The nanobody studied here covers a mixed surface on the nucleoid-associated protein BARBAKC583_1239: a helical face bearing acidic and nonpolar side chains, a glycine-rich loop and a neighbouring strand. All structures and binding effects described below come from computation rather than measurement.

Target sequence: MNDMTNIMKKAKEMQQKMQQIQDEMVNLKVTGTAGGGLVSITLNGQNIISEVKIDPSLIKPEESEILEDLIMAAHNEAKEKISTAMAEKTQNITAGLPIPPGFKLPFS

Starting nanobody: EVKLVESGGGLVQPGGSLRLSCAASGSLSNYVLTGWYRQTPGKQRDLVADILSNGKIVYGDSVKGRFTISRDNTKNTVYLQMNSLKPEDTAVYYCYGLARGGRKYWGQGTQVTVSS

Predicted starting complex, target first:
Amino acid sequence: MNDMTNIMKKAKEMQQKMQQIQDEMVNLKVTGTAGGGLVSITLNGQNIISEVKIDPSLIKPEESEILEDLIMAAHNEAKEKISTAMAEKTQNITAGLPIPPGFKLPFS
Amino acid sequence: EVKLVESGGGLVQPGGSLRLSCAASGSLSNYVLTGWYRQTPGKQRDLVADILSNGKIVYGDSVKGRFTISRDNTKNTVYLQMNSLKPEDTAVYYCYGLARGGRKYWGQGTQVTVSS
């Protein structure tokens, strides 16, 4: 009886932690930059671009190739950062829980 | 194969100057930007200076007015002139290049130590 009650309590705690991870994912944001900040791109926890900032000096036809390359670099940096931030948040939320073998945590 | 090789680091007294060089394999015209970043132990790399292929320059706030980035396309070399050095400038300085297509290249780094 006490062993079954403890198992059910731990399962409920695991379920609540998983929901917390998903809820916090929506609000997670990171920013990647390129060209010393001339271009910045912000991603959220769903890998959606939520903000793009471009320095006006790049908004010229003759600067289009530089702008394109800086956009790619800023996005790639943001993508690296969001992957790291999600892994850290998942690890922090699930710290101390017994994770069954083969179970995959979201964003890990 | 792309290589960036830094030189010019060393020990200097506060108020002194150093000039860093970064030799690039291949043409600097293959890069969207080249620049310098620095790192102290336990911290992320911070921008020192970027110079874009169109000549635009961006400096980190802490070095603006004291450091000057330049390049020589005929020698495929990027320079960092560091003046009025402070103990806070002590770090490993990395040459950085961003090529077309978003590929990043880093040098191995050169130590700069500012101490009396």

Residues are numbered sequentially along each chain, not by an antibody scheme. Each round mutates the parent sequence, the best design up to that point, and residues belong to the nanobody unless identified as the target's.

## Round 1: Lys56Ile

Lys56, in CDR2, rests against target Leu38. Provided Lys56Ile is present, the predicted hold on the target stays about the same, and the parent is kept. Isoleucine only grazes target Leu38, Ser57 and Leu58, suggesting that neither lysine's charge nor its packing is essential.

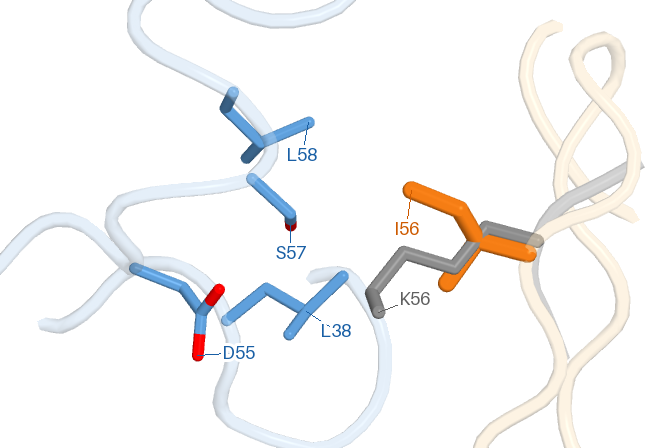
Lys56Ile near target Leu38, Ser57 and Leu58, with the old side chain in gray, the new in orange and target residues in blue. Throughout, dashed lines are the polar contacts of just the one model drawn; the description keeps to bonds found in a majority of the models.

## Round 2: Ser53Arg and Gly102Ala

Ser53 in CDR2 brushes target Ile66, and Gly102 in CDR3 brushes target Asn76. With Ser53Arg and Gly102Ala, predicted binding comes out stronger, and both are carried forward. Arg53 lies against target Ile66, Ala102 meets target Met72 and Ala73, and Val32 gains contact with target Leu70. Fuller nonpolar coverage of the helix probably helps, although the two contributions cannot be separated.

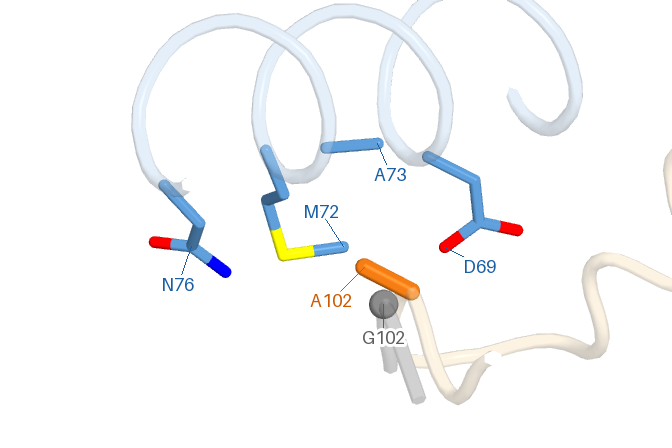
Gly102Ala beside target Asp69, Met72, Ala73 and Asn76.

## Round 3: Leu98Ser

Leu98, in CDR3, covers target Ala73. Should Leu98Ser be adopted, the target is expected to be held more weakly, so leucine stays. Serine scarcely reaches the alanine, and a small polar group probably leaves this nonpolar patch poorly buried.

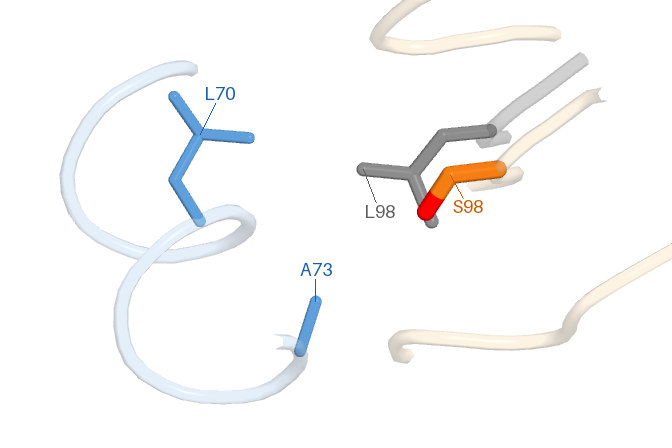
Leu98Ser near target Leu70 and Ala73.

## Round 4: Asn54Ser and Leu98Phe

Asn54 in CDR2 hydrogen-bonds to target Glu63 and touches target Ile66, while Leu98 sits on target Ala73. Asn54Ser with Leu98Phe counts as a heavy loss for predicted binding and is discarded. No reliable bound arrangement emerges. Serine may be too short to reach the glutamate, or phenylalanine too bulky for the helix, but neither can be singled out.

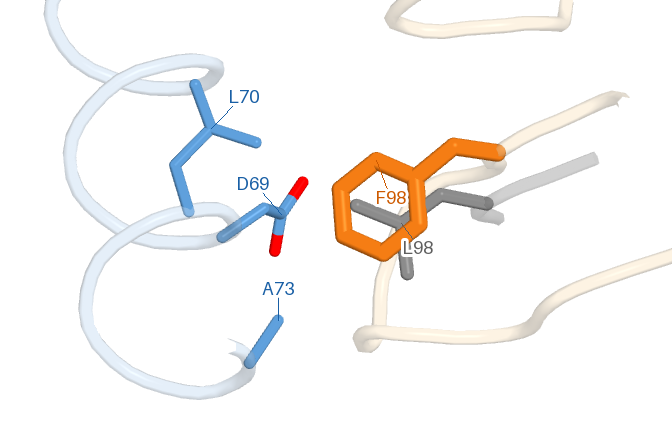
Leu98Phe near target Asp69, Leu70 and Ala73.

## Round 5: Val32Ile and Val58Tyr

Val32 in CDR1 contacts target Ile66, Asp69 and Leu70, and Val58 in CDR2 contacts target Gly36 and Leu38. Once Val32Ile and Val58Tyr are present, the modelled hold loosens sharply, and the parent stands. Ile32 loses target Leu70 and Tyr58 loses target Leu38, although Arg53 gains a salt bridge to target Glu65. Larger side chains making fewer contacts suggest that one or both fit poorly.

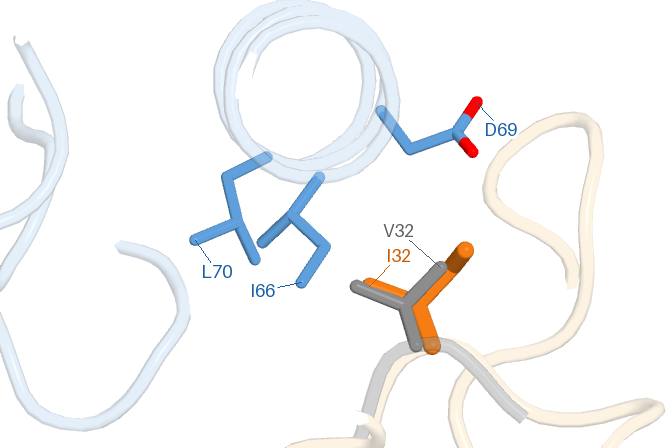
Val32Ile against target Ile66, Asp69 and Leu70.

## Round 6: Leu33Asp and Arg53Lys

Leu33 in CDR1 lightly touches target Gly35 and Leu70, while Arg53 rests on target Ile66. With Leu33Asp and Arg53Lys, computed binding comes out stronger, and both enter the parent sequence. Asp33 only skims target Gly35 and Gly36, and Lys53 skims target Ile66. Asp50 now packs against both glycines, whereas Val32 loses target Leu70 and Lys56 loses a contact with target Ser57. Closer seating on the glycine loop may help, but the contacts do not clearly explain the gain.

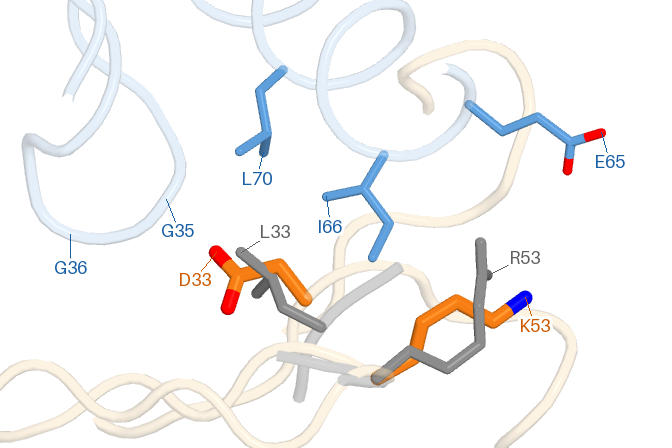
Arg53Lys and Leu33Asp near target Gly35, Gly36, Glu65, Ile66 and Leu70.

## Round 7: Leu52His and Lys104Met

Leu52 in CDR2 packs against target Leu38, and Lys104 in CDR3 forms a salt bridge with target Glu77. Should Leu52His and Lys104Met be adopted, the target is predicted to be held far more weakly, so both are dropped. The complex cannot be modelled with confidence. The pair makes a nonpolar contact more polar and removes a complementary charge, and either change could be responsible.

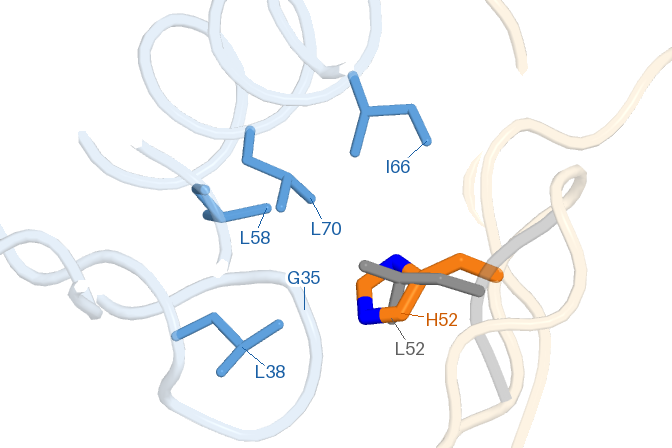
Leu52His near target Leu38, Leu58, Ile66 and Leu70.

## Round 8: Lys56Arg and Ala102Pro

Lys56 lies on target Leu38, and Ala102 on target Met72 and Ala73. Lys56Arg with Ala102Pro counts as neutral for predicted binding, leaving the parent unchanged. Both keep their packing, Arg56 adds a salt bridge to target Asp55 and a hydrogen bond to target Ser57, and Val32 regains target Leu70. These gains may be offset by losses: Asp50 and Val58 each give up a contact with the glycine loop, and Gly101 its backbone hydrogen bond to target Asp69.

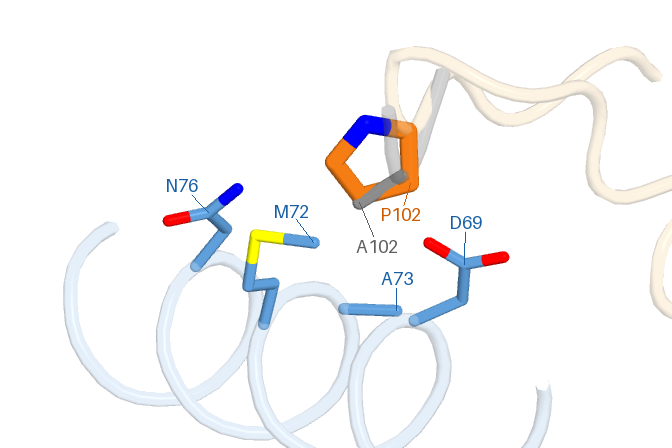
Ala102Pro beside target Asp69, Met72, Ala73 and Asn76.

## Round 9: Val32Lys and Lys53Glu

Val32 touches target Asp69, and Lys53 just reaches target Ile66. Provided Val32Lys and Lys53Glu are present, the predicted hold loosens, and neither is retained. Lys32 forms a salt bridge with target Asp69, but Glu53, while packing on target Ile66, brings a negative charge close to that same aspartate. Leu52 also loses target Leu38. Repulsion and disturbed packing plausibly outweigh the new ion pair.

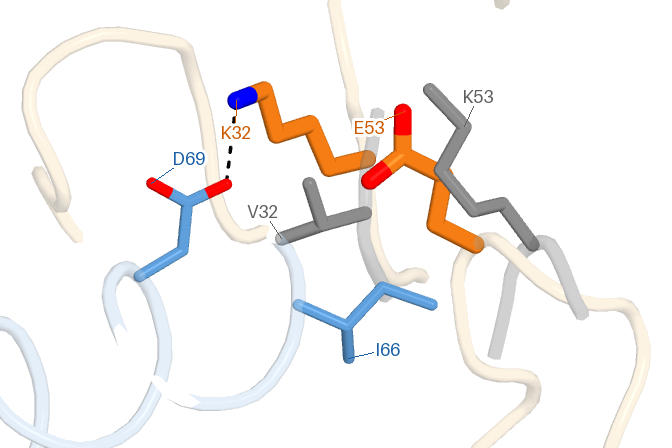
Val32Lys and Lys53Glu beside target Ile66 and Asp69.

## Round 10: Gly101Ser and Ala102Lys

The backbone of Gly101 in CDR3 hydrogen-bonds to target Asp69, and Ala102 covers target Met72 and Ala73. With Gly101Ser and Ala102Lys, modelled binding comes out about equal to that of the parent, which is kept. Ser101 makes no lasting contact. Lys102 touches target Met72 and pairs with target Asp69, while Arg100 loses its own salt bridge to that residue, so one ion pair appears simply to replace another.

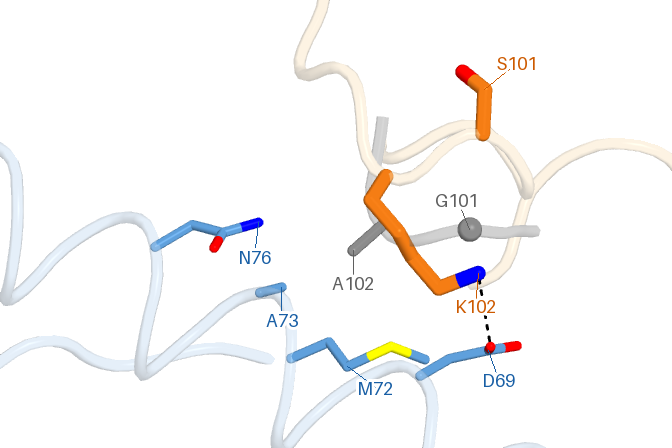
Ala102Lys and Gly101Ser near target Asp69, Met72, Ala73 and Asn76.

## Round 11: Asp50Gln and Leu98Ile

Asp50 in CDR2 lies against target Gly35 and Gly36, hydrogen-bonding to the backbone of the latter, and Leu98 covers target Ala73. Should Asp50Gln and Leu98Ile be adopted, the target is expected to be held more weakly, so the parent remains. Both retain their packing, but Gln50 lacks the hydrogen bond, although Asp33 gains one to the backbone of target Gly35. The lost bond may matter, as may isoleucine's different branching.

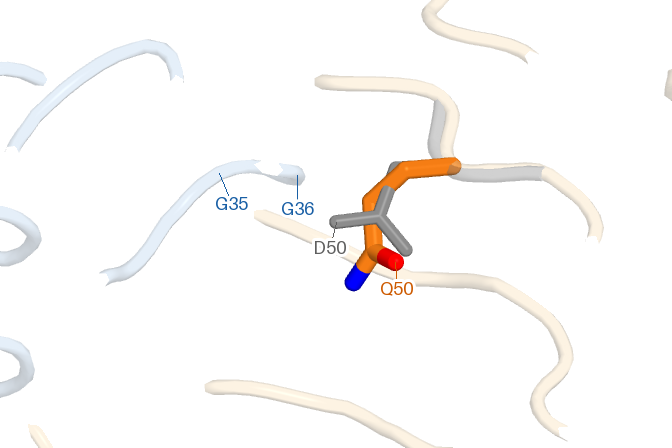
Asp50Gln against target Gly35 and Gly36.

## Round 12: Val32Arg and Asp50Lys

Val32 contacts target Asp69, while Asp50 packs and hydrogen-bonds at the target's glycine loop. Val32Arg with Asp50Lys ranks as a large loss for predicted binding and is set aside. No dependable model of the complex results. Long cationic side chains may not fit at these close contacts, and lysine cannot accept a hydrogen bond as aspartate can.

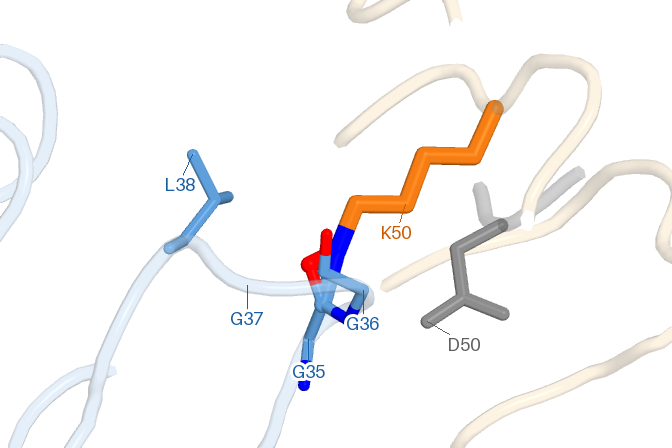
Asp50Lys near target Gly35, Gly36, Gly37 and Leu38.

## Round 13: Asp33Asn and Lys56Phe

Asp33 grazes target Gly35 and Gly36, and Lys56 rests on target Leu38. When Asp33Asn and Lys56Phe are present, the computed hold loosens, and the pair is not kept. Asn33 remains only in light contact, Phe56 covers target Leu38 and Ser57, and Val32 regains target Leu70. Asp50 loses target Gly35 and Gly101 its bond to target Asp69, but similar losses were tolerated in round 8, so the cause is uncertain.

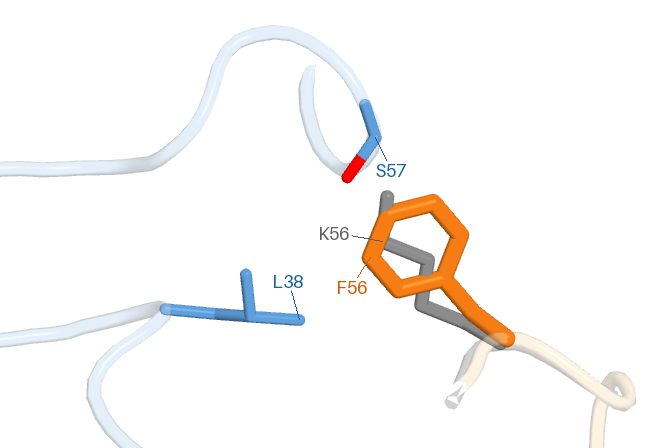
Lys56Phe beside target Leu38 and Ser57.

## Round 14: Val32Thr

Val32 packs against target Asp69. With Val32Thr, predicted binding comes out stronger, and the mutation joins the parent sequence. Thr32 hydrogen-bonds to target Asp69 and also packs against target Ile66 and Leu70, while Lys56 recovers target Ser57. Threonine is close to valine in size and shape, so it probably suits this mixed patch by offering a hydroxyl to the acid and a methyl to the nonpolar neighbours without added bulk.

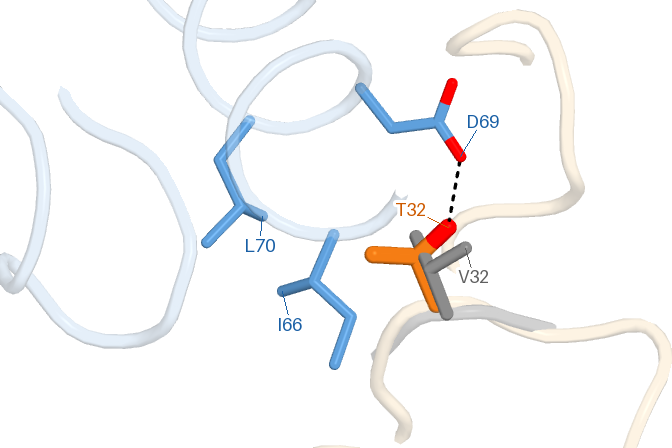
Val32Thr against target Ile66, Asp69 and Leu70.

## Round 15: Thr34Val

Thr34, in CDR1, has no persistent contact with the target. Should Thr34Val be adopted, the target is predicted to be held about equally tightly, and threonine stays. Valine makes no lasting contact either, which probably explains why removing the hydroxyl matters little.

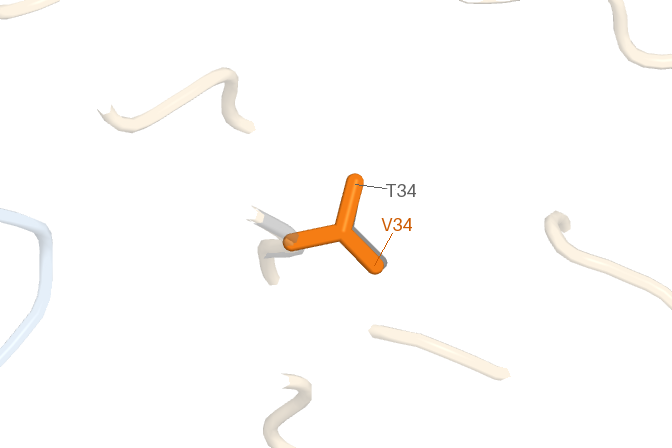
Thr34Val, with no target residue close enough to be drawn.

## Round 16: Leu52Tyr and Ala102Phe

Leu52 contacts target Leu38, and Ala102 contacts target Met72 and Ala73. Leu52Tyr with Ala102Phe amounts to a severe loss for modelled binding, and both are discarded. Tyr52 extends to target Ile66 and Leu70, Phe102 extends to target Asp69, and new polar bonds form elsewhere. Yet Thr32 loses target Ile66 and Leu70, and Asp50 its packing on target Gly36. One or both rings may displace better-fitting contacts.

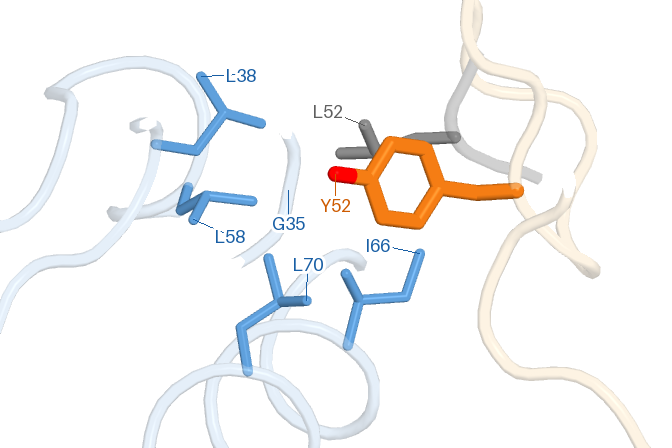
Leu52Tyr near target Leu38, Leu58, Ile66 and Leu70.

## Round 17: Gly101Arg

Gly101 hydrogen-bonds through its backbone to target Asp69. Provided Gly101Arg is present, the predicted hold is essentially unchanged, as is the parent. Arg101 only brushes the aspartate, with neither the backbone bond nor a salt bridge. As in rounds 8 and 10, this bond appears dispensable.

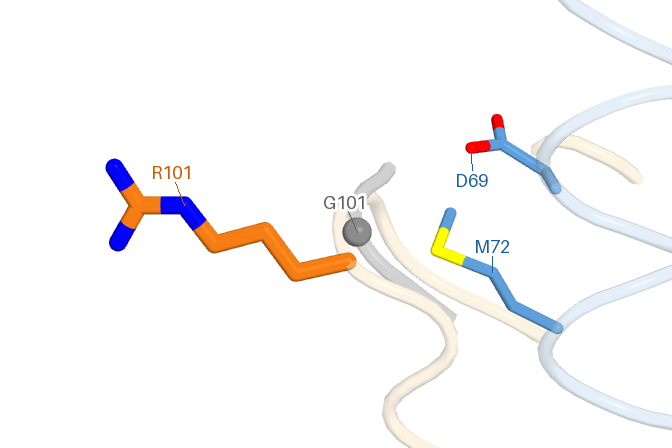
Gly101Arg near target Asp69 and Met72.

## Round 18: Thr34Val and Lys53Arg

Thr34 makes no steady contact, while Lys53 now rests on target Ile66. With Thr34Val and Lys53Arg, computed binding comes out about equal to that of the parent, which is retained. Val34 stays out of contact, and Arg53 keeps the packing and adds a salt bridge to target Glu65. The two basic residues seem interchangeable, perhaps because water competes for such an ion pair.

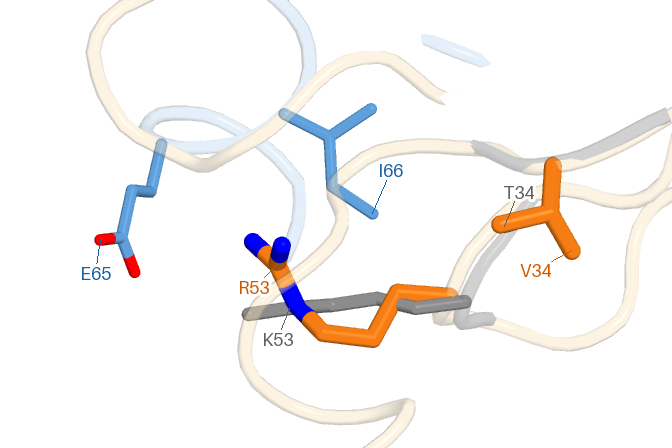
Lys53Arg and Thr34Val, with target Glu65 and Ile66.

## Round 19: Tyr31Phe

Tyr31, in CDR1, does not consistently touch the target. Should Tyr31Phe be adopted, the target is expected to be held about as tightly, so tyrosine stays. Phenylalanine likewise makes no lasting contact, suggesting that the hydroxyl contributes little.

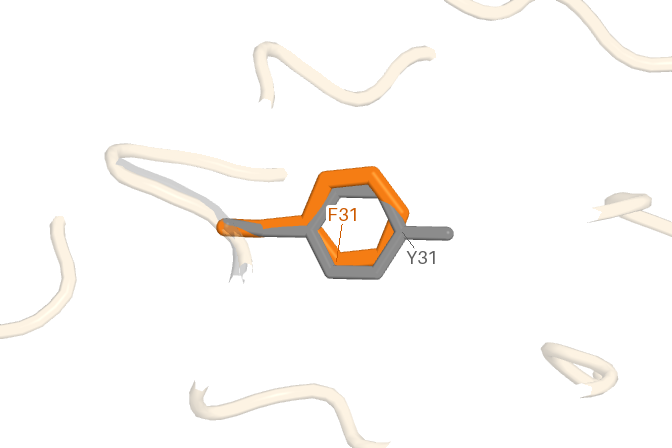
Tyr31Phe, with no target residue near enough to be shown.

## The resulting design and its interface

The best design is that of round 14, carrying Val32Thr, Leu33Asp, Ser53Lys and Gly102Ala. Its predicted binding is far better than that of the starting nanobody, although the modelled interface is only moderately confident.

Final nanobody: EVKLVESGGGLVQPGGSLRLSCAASGSLSNYTDTGWYRQTPGKQRDLVADILKNGKIVYGDSVKGRFTISRDNTKNTVYLQMNSLKPEDTAVYYCYGLARGARKYWGQGTQVTVSS

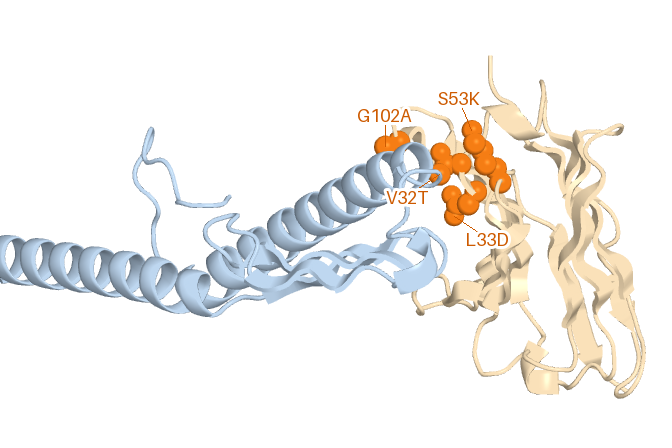
The final complex, with the target in pale blue, the nanobody in pale orange and side chains that differ from the start as orange spheres.

On the target's helical face, the predictions favor close, moderately sized side chains: threonine at nanobody position 32 to engage target Ile66, Asp69 and Leu70, and leucine at 98 over target Ala73. These preferences have the clearest support, since each rests on a single mutation. Paired mutations suggest alanine at 102, lysine or arginine at 53, and retaining Asn54 and Lys104 opposite target Glu63 and Glu77. At the target's glycine loop and Leu38, they favor keeping Asp50, its neighbour Asp33, and the aliphatic Leu52 and Val58. Framework Leu47 also touches this loop but is untested.

Nanobody positions 31, 34, 56 and 101 tolerate some substitution with no predicted gain. The predictions argue against serine at 98 and, less directly, against an acid at 53, long basic residues at 32 or 50, and aromatic rings at 52, 58, 98 or 102. Overall, they favor a snug fit over added bulk or extra salt bridges.